Researcher: What surface does this nanobody cover? Its target is a bacterial protein containing a methylated-DNA-[protein]-cysteine S-methyltransferase DNA binding domain.

Target: MSTFLRAVRRVVLAIPRGTTLSYGEVALRAGKPGGARAVVAALHRLDDIPWWRVARHDGTLAPQVAHQQAALLRQEGWKPRRRPAKRG

Starting nanobody: EVQLVESGGGVVQPGRSLRLSCAASGFSIRKYTMHWVRQAPGKGLEWIGNIYATGLIFYNPSLKSLVTISRDDSTNTLYLQMNSLRAEDTAIYYCARRNGFGIPGLNRDTGSWGKGTLVTVSS

Folding the sequences together gives this model.
């Protein structure tokens, strides 16, 4: 496992239940400022981590798995902010 | 040691139903995310669906109406029910223990995988 993969694993494992970090914040803490896309790639290679605790910077969820991610977070006590975010 | 053994494959006629089993040992399936994945001849891995430790179940949208995933915690066995089988459903079917991000099936280097069971749909 690469140094970056180990760092991403460490950062994600430390996110408390029911909370999230952004991809950019994970990248920063893992030693690659501005590396949000590298974190996405790392998450696809990592196993046994709470990947659902990593969300977009605006608080929205990864589109491909949004309903799975939301369900997992809600089971941890996460509550989405109520906002009129429906656009069209 | 973690072992996954798929069974229930074989030759079936189009339009029939088939139930696959995945017997797990070395861990409790209720505590891990379990997946069904298939690989048709000459094609890449295709994710079918998963069941999370909490009991939440999700399916590949293109297969959702054709498949049902269940598990029996007392026998430590994962199931895949497939209905209205067609020739394109011919594949090796794998179960996997994998708790990673995204839709699994692009990278077999993570998680624990069975050796698969072959389903051939042919008249």
């Amino acid at each position: 496992m690469s140094t970056f993969l180990r760092a991403v694993r460490r950062v994600v494992l430390a996110i408390p239940r029911g909370t999230t970090l952004s991809y950019g914040e994970v990248a920063l803490r893992a030693g690659k400022p501005g590396g949000a896309r590298a974190v996405v790639a790392a998450l696809h290679r990592l196993d046994d981590i709470p990947w659902w605790r990593v969300a977009r910077h605006d608080g929205t969820l990864a589109p491909q798995v949004a309903h799975q991610q939301a369900a997992l977070l809600r089971q941890e006590g996460w509550k989405p902010r109520r906002r009129p975010a429906k656009r069209g | 040691e973690v072992q996954l053994v798929e069974s229930g494959g074989g030759v079936v006629q189009p339009g029939r139903s088939l139930r696959l089993s995945c017997a797990a040992s070395g861990f409790s399936i209720r505590k891990y995310t379990m997946h069904w994945v298939r690989q048709a001849p000459g094609k890449g891995l295709e994710w079918i669906g998963n069941i999370y430790a909490t009991g939440l179940i999700f399916y590949n949208p293109s297969l959702k109406s054709l498949v049902t995933i269940s598990r029996d915690d007392s026998t430590n066995t994962l199931y895949l029910q497939m209905n209205s089988l067609r020739a394109e459903d011919t594949a090796i079917y794998y179960c996997a223990r994998r708790n990673g991000f995204g839709i699994p099936g692009l990278n077999r280097d993570t998680g624990s995988w069975g050796k698969g069971t072959l389903v051939t749909v042919s008249s």

Modeller: It covers helices and loops around the target's Trp51, with Leu43, His44 and Asp47 facing CDR3, and Gln68 and Gln75 facing CDR2. Numbering is sequential along each chain. Every structure and effect here is computed, not measured.

Researcher: The first trial changes the binder's phenylalanine 58, arginine 97 and asparagine 99 to tyrosine, and phenylalanine 101 to isoleucine. What happens?

Modeller: Phe58 rests on the target's His67 and Gln68, Arg97 grazes Asp47, Asn99 makes a backbone hydrogen bond to Asp47, and Phe101 covers Leu43, His44, Trp51 and Ala62. Predicted binding is reduced, with no reliable pose. Isoleucine may cover that patch less well than a ring.

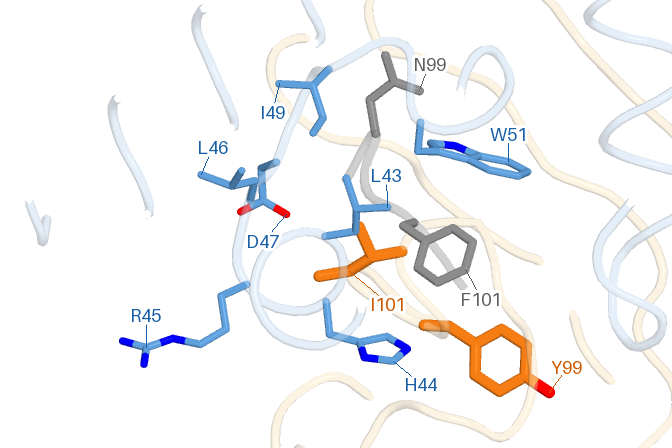
Phenylalanine 101 to isoleucine and asparagine 99 to tyrosine, with old side chains gray, new ones orange, and target residues including Leu43 and Trp51 blue. In every panel, a dashed line is a polar contact in that particular model; the text counts only contacts that most of the models share.

Researcher: And tyrosine 52 to threonine, phenylalanine 58 to asparagine, asparagine 99 to tyrosine and phenylalanine 101 to glutamine?

Modeller: Tyr52 lies against the target's Trp51 and Leu72 and hydrogen-bonds to Gln68; the others sit as before. This comes out behind in the prediction. Its placement is uncertain, but losing three original rings probably costs hydrophobic packing.

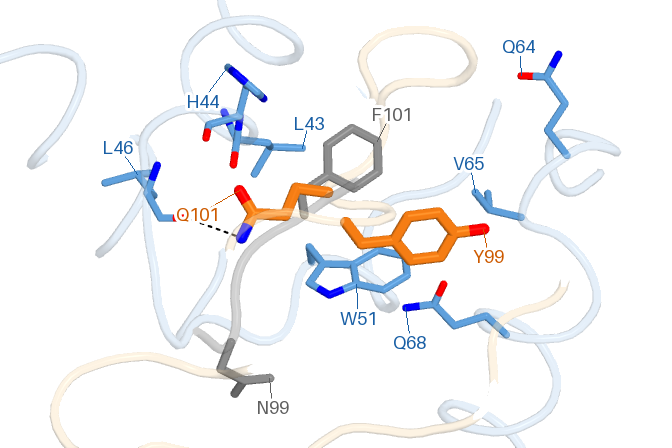
Phenylalanine 101 to glutamine and asparagine 99 to tyrosine, near target His44 and Trp51.

Researcher: What about leucine 56 to isoleucine, arginine 98 to asparagine and phenylalanine 101 to isoleucine?

Modeller: Leu56 meets the target's Ala71 and Gln75, Arg98 brushes His44 and Asp47, and Phe101 covers the Leu43 patch. The combination is expected to hurt, so the start remains the working design. No dependable pose emerges; branching near the backbone may fit poorly.

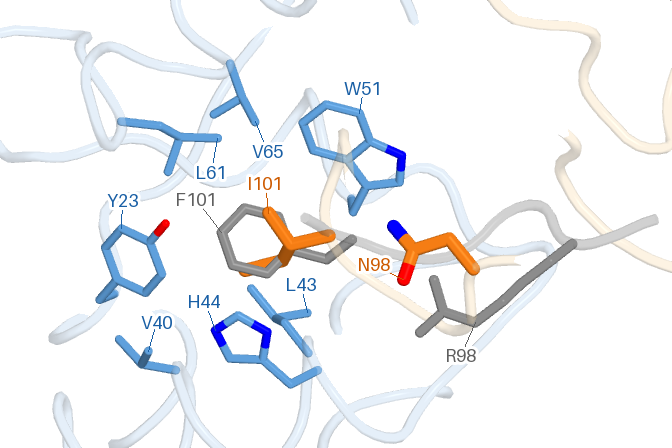
Phenylalanine 101 to isoleucine and arginine 98 to asparagine, near target Leu43 and His44.

Researcher: Glycine 100 to arginine, phenylalanine 101 to methionine and asparagine 107 to glutamate?

Modeller: Beside Phe101 on its patch, Gly100 hydrogen-bonds through its backbone to the target's Asp47 and Trp51; Asn107 has no lasting contact. Predicted binding is improved, and all three changes carry forward. Arg100 lies along target His44 and Arg45 and forms a salt bridge with Asp47, a plausible source of the gain. Met101 retains most of the ring's contacts and bonds backbone to backbone with target Leu43, while Glu107 stays unengaged.

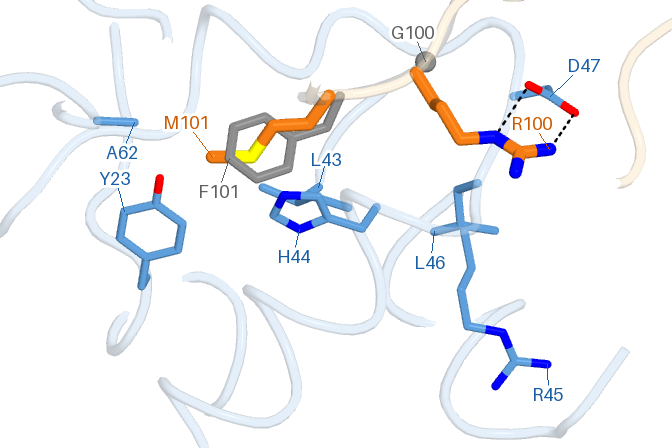
Phenylalanine 101 to methionine and glycine 100 to arginine, near target Leu43 and Asp47.

Researcher: How about lysine 31 to serine, threonine 54 to asparagine and glycine 102 to alanine?

Modeller: Lys31 has no stable partner, Thr54 hydrogen-bonds to the target's Gln75, and Gly102 skims His44 and Val65. These changes are expected to reduce affinity. Asn54 keeps the bond, Ala102 still skims target His44 and Ser31 remains free, so the contacts don't explain it.

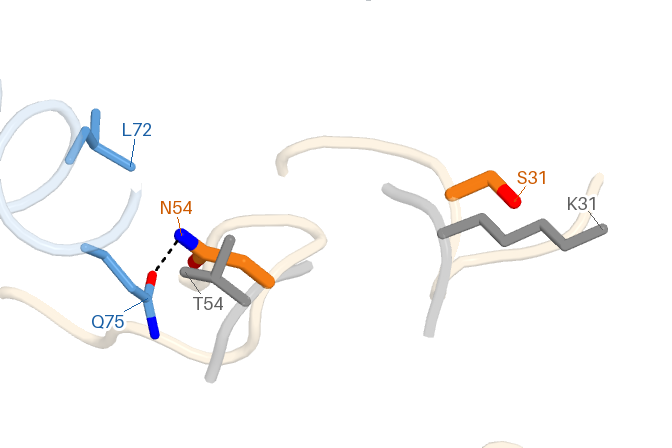
Threonine 54 to asparagine and lysine 31 to serine, with target Leu72 and Gln75.

Researcher: Phenylalanine 58 to tyrosine, asparagine 99 to arginine, arginine 100 to valine and methionine 101 to isoleucine?

Modeller: Phe58 covers the target's His67, Gln68 and Ala71, Arg100 pairs with Asp47, and Asn99 and Met101 make backbone bonds to Asp48 and Leu43, respectively. Predicted binding is greatly reduced. The pose is unresolved, but valine cannot form the salt bridge, which may contribute.

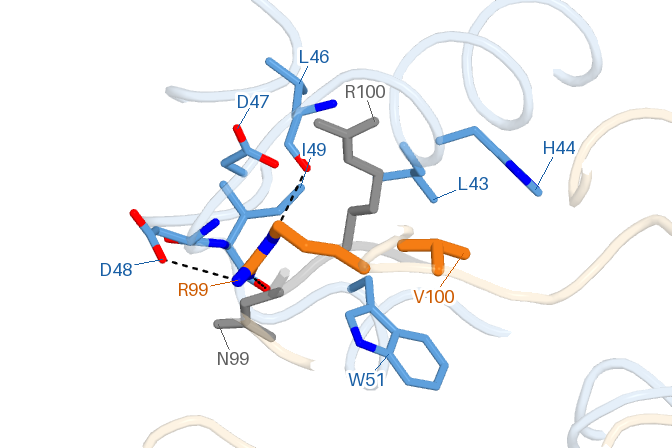
Asparagine 99 to arginine and arginine 100 to valine, near target Asp47 and Asp48.

Researcher: What of tyrosine 32 to asparagine, tyrosine 52 to methionine and threonine 110 to asparagine?

Modeller: Tyr32 leans on the target's Asp48, and Tyr52 on Trp51, Gln68 and Leu72; Thr110 has no consistent contact. This falls far behind in the prediction, without a trustworthy pose. Methionine lacks tyrosine's ring and hydroxyl, so both packing and hydrogen bonding may suffer.

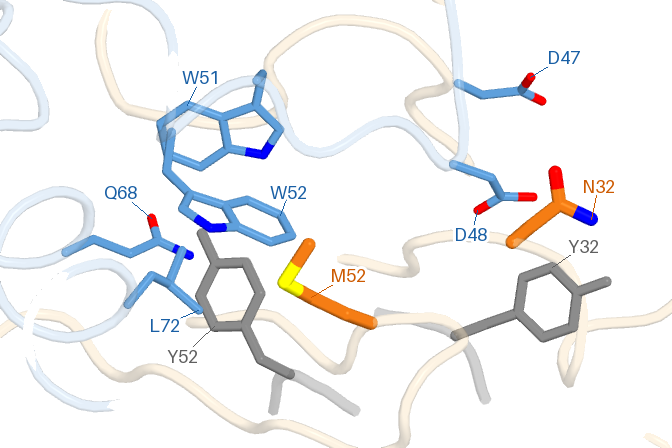
Tyrosine 52 to methionine and tyrosine 32 to asparagine, near target Asp48, Trp51 and Gln68.

Researcher: Tyrosine 32 to arginine, leucine 56 to valine and glycine 102 to serine?

Modeller: Tyr32 meets the target's Asp48, Leu56 spans Ala71, Leu72 and Gln75, and Gly102 grazes His44 and Val65. The set is expected to hurt badly. It cannot be placed reliably, though valine may be too short to reach that helix.

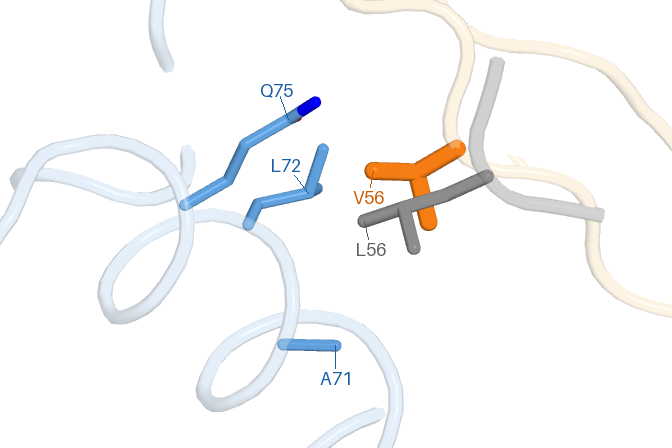
Leucine 56 to valine, beside target Ala71, Leu72 and Gln75.

Researcher: And arginine 100 to tyrosine, methionine 101 to phenylalanine and glutamate 107 to asparagine?

Modeller: Arg100 pairs with the target's Asp47, Met101 covers Leu43, His44 and Trp51, and Glu107 is free. This comes out ahead in the prediction and becomes the working design, differing from the start only by Tyr100. That ring meets target Trp51, Val65 and Gln68, Phe101 now also reaches Tyr23 and Val40, and Asn107 stays free. The binder's Arg97 takes over the salt bridge, while Asn99 leaves target Asp48 to hydrogen-bond with the Leu43 and Leu46 backbones. The loop seems to settle more snugly.

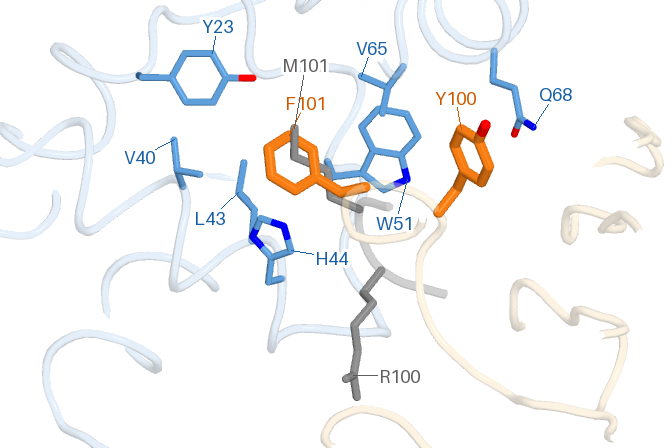
Methionine 101 to phenylalanine and arginine 100 to tyrosine, near target Tyr23, Trp51 and Val65.

Researcher: Tyrosine 32 to phenylalanine, leucine 56 to valine and phenylalanine 101 to tryptophan?

Modeller: Tyr32 touches the target's Asp48, Leu56 the Ala71 helix, and Phe101 the pocket around Leu43. Predicted binding is sharply reduced. Phe32 keeps its contact, but Val56 only brushes target Gln75, and Trp101 leaves the pocket and grazes Gln68. Neighbouring loop contacts shift too. Tryptophan is probably too bulky, and valine too short.

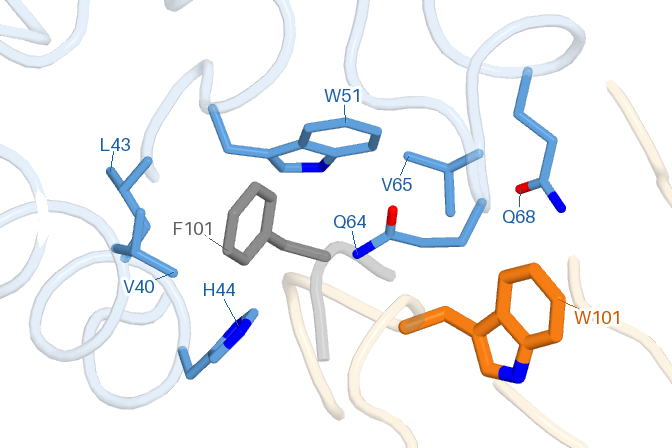
Phenylalanine 101 to tryptophan, with target Leu43, Trp51 and Gln68.

Researcher: How do tyrosine 52 to isoleucine, leucine 56 to tyrosine and phenylalanine 58 to serine fare?

Modeller: The originals cover the target helix from His67 to Gln75, with Tyr52 also reaching Trp51 and Trp52. The variant lands far behind in the prediction. With no credible pose, I can only infer that CDR2 no longer matches the helix's shape.

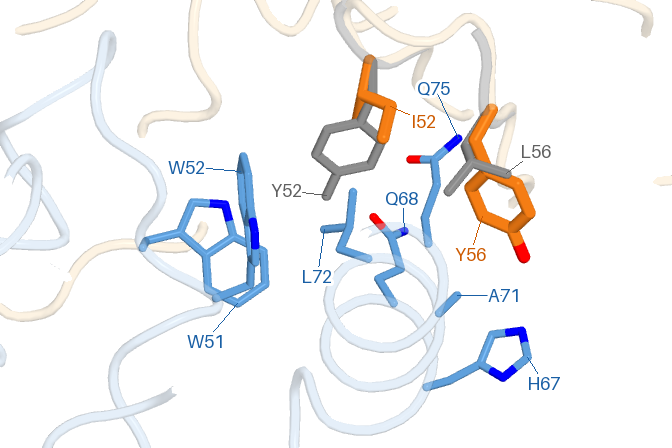
Tyrosine 52 to isoleucine and leucine 56 to tyrosine, laid onto the earlier pose near target Gln68 and Leu72.

Researcher: Tyrosine 32 to alanine, leucine 56 to glycine and arginine 97 to lysine?

Modeller: These residues engage the target's Asp48, Ala71 helix and Asp47, respectively. The changes are expected to reduce affinity greatly, and the pose is uncertain. Lysine preserves the charge, but alanine and glycine likely give up packing surface.

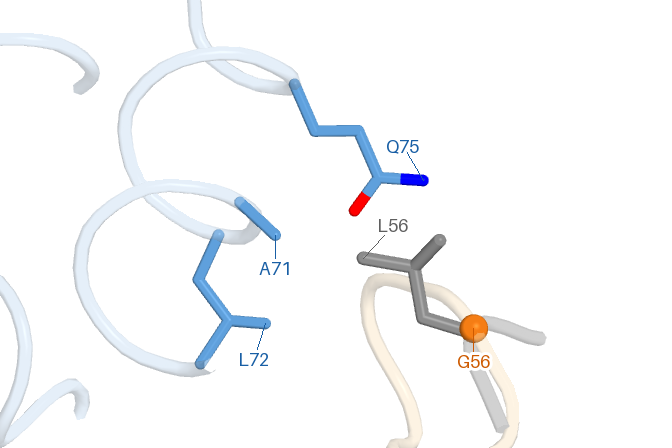
Leucine 56 to glycine, laid onto the earlier pose beside target Ala71, Leu72 and Gln75.

Researcher: What about threonine 54 to asparagine, arginine 98 to methionine, tyrosine 100 to glycine and glycine 102 to alanine?

Modeller: Thr54 bonds to the target's Gln75, Arg98 grazes Asp47, Tyr100 covers Trp51, Val65 and Gln68, and Gly102 brushes His44. Together the changes are expected to help, and all are kept. Asn54, Met98 and Ala102 preserve those contacts, while Gly100 makes only faint ones. The binder's Ile103 and Pro104 gain packing against target Val65, perhaps using room the ring vacates, though Tyr52 loses its packing against Gln68. Asn54 and Ala102 also appear in an earlier losing trial, so context may matter.

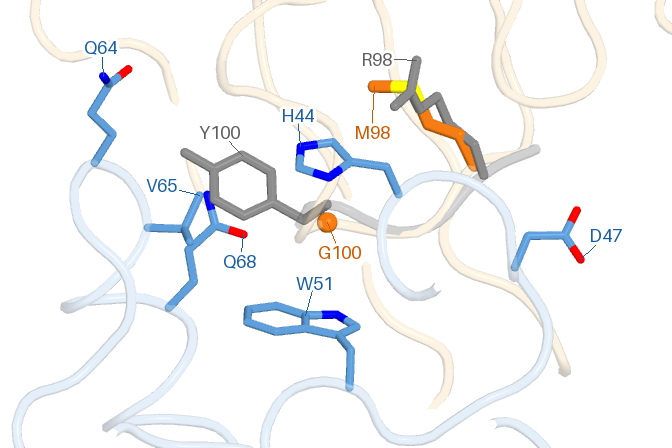
Tyrosine 100 to glycine and arginine 98 to methionine, near target Asp47, Trp51 and Val65.

Researcher: Lysine 31 to arginine, alanine 102 to glycine and proline 104 to glycine?

Modeller: Lys31 is free, Ala102 skims the target's His44, and Pro104 rests on Gln64 and Val65. Predicted binding is reduced. Arg31, Gly102 and Gly104 merely graze target Asp48, His44 and Gln64, respectively. The glycines may loosen the loop as well as shedding proline's packing.

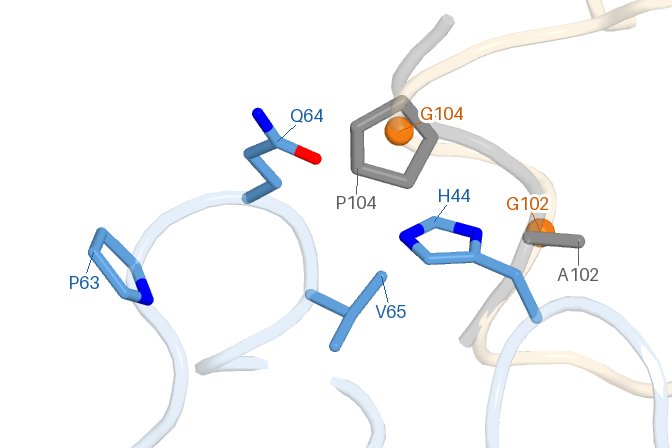
Proline 104 to glycine and alanine 102 to glycine, near target His44, Gln64 and Val65.

Researcher: And phenylalanine 58 to serine, glycine 100 to alanine, proline 104 to asparagine and threonine 110 to serine?

Modeller: Phe58 covers the target's His67, Gln68 and Ala71, and Pro104 Gln64 and Val65; Gly100 skims Trp51 and Val65, and Thr110 His44. This comes out far behind in the prediction. Ala100 meets target Trp51, Asn104 hydrogen-bonds to His44 and Gln64, and Ser110 to His44, but Ser58 retains only Gln68. The new bonds apparently cannot repay the lost hydrophobic packing.

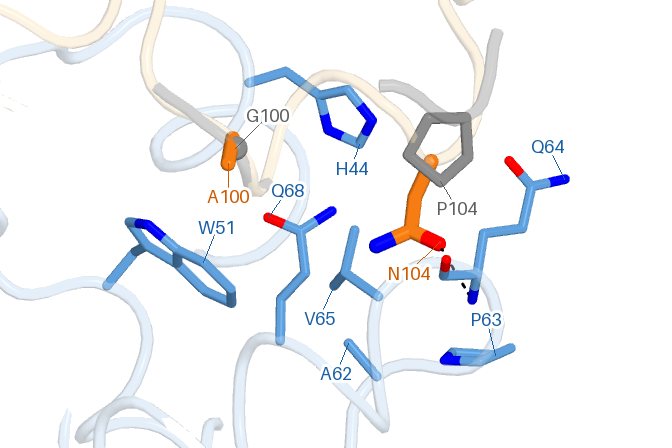
Proline 104 to asparagine and glycine 100 to alanine, near target His44, Trp51 and Gln64.

Researcher: Alanine 53 to glycine, glycine 100 to proline and proline 104 to isoleucine?

Modeller: Ala53 has no regular partner, Gly100 brushes the target's Trp51 and Val65, and Pro104 sits on Gln64 and Val65. Predicted binding is greatly reduced. Gly53 stays free and Pro100 meets target Trp51, but Ile104 keeps only Val65, and Tyr52 loses target Trp52. Relocating a rigid proline may distort the loop.

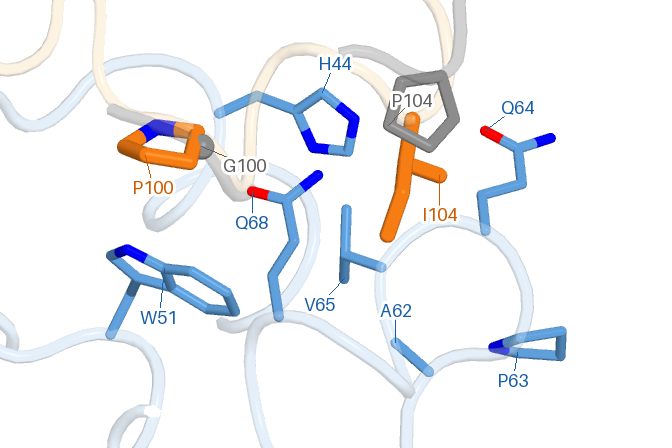
Proline 104 to isoleucine and glycine 100 to proline, near target Trp51 and Val65.

Researcher: Which design is best overall?

Modeller: The working design from the thirteenth trial, far ahead of the start in the prediction and with a confidently modelled interface. Its net changes are threonine 54 to asparagine, arginine 98 to methionine and glycine 102 to alanine.

Final sequence: EVQLVESGGGVVQPGRSLRLSCAASGFSIRKYTMHWVRQAPGKGLEWIGNIYANGLIFYNPSLKSLVTISRDDSTNTLYLQMNSLRAEDTAIYYCARMNGFAIPGLNRDTGSWGKGTLVTVSS

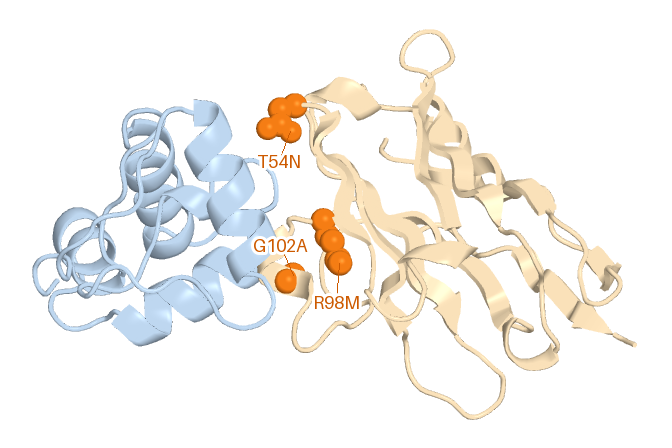
The final complex, with the target pale blue, the binder pale orange, and side chains differing from the start as orange spheres.

Researcher: So what does this target want from a binder?

Modeller: In CDR3, the predictions favor Phe101 in the target's pocket of Tyr23, Val40, Leu43, His44 and Trp51, although methionine also appears workable. They favor nonpolar Ile103 and Pro104 against target Val65, a positive charge such as Arg97 for Asp47, and Asn99 donating hydrogen bonds to the target backbone. In CDR2, they favor aromatic Tyr52 and Phe58 and full-length Leu56 along the helix, with Asn50 and Tyr52 bonding to target Gln68, and a small polar residue at 54 for Gln75.

Because changes come in groups, individual blame is uncertain. Still, the predictions argue against isoleucine, glutamine or tryptophan at 101, shortening Leu56, removing the CDR2 rings, or replacing Pro104.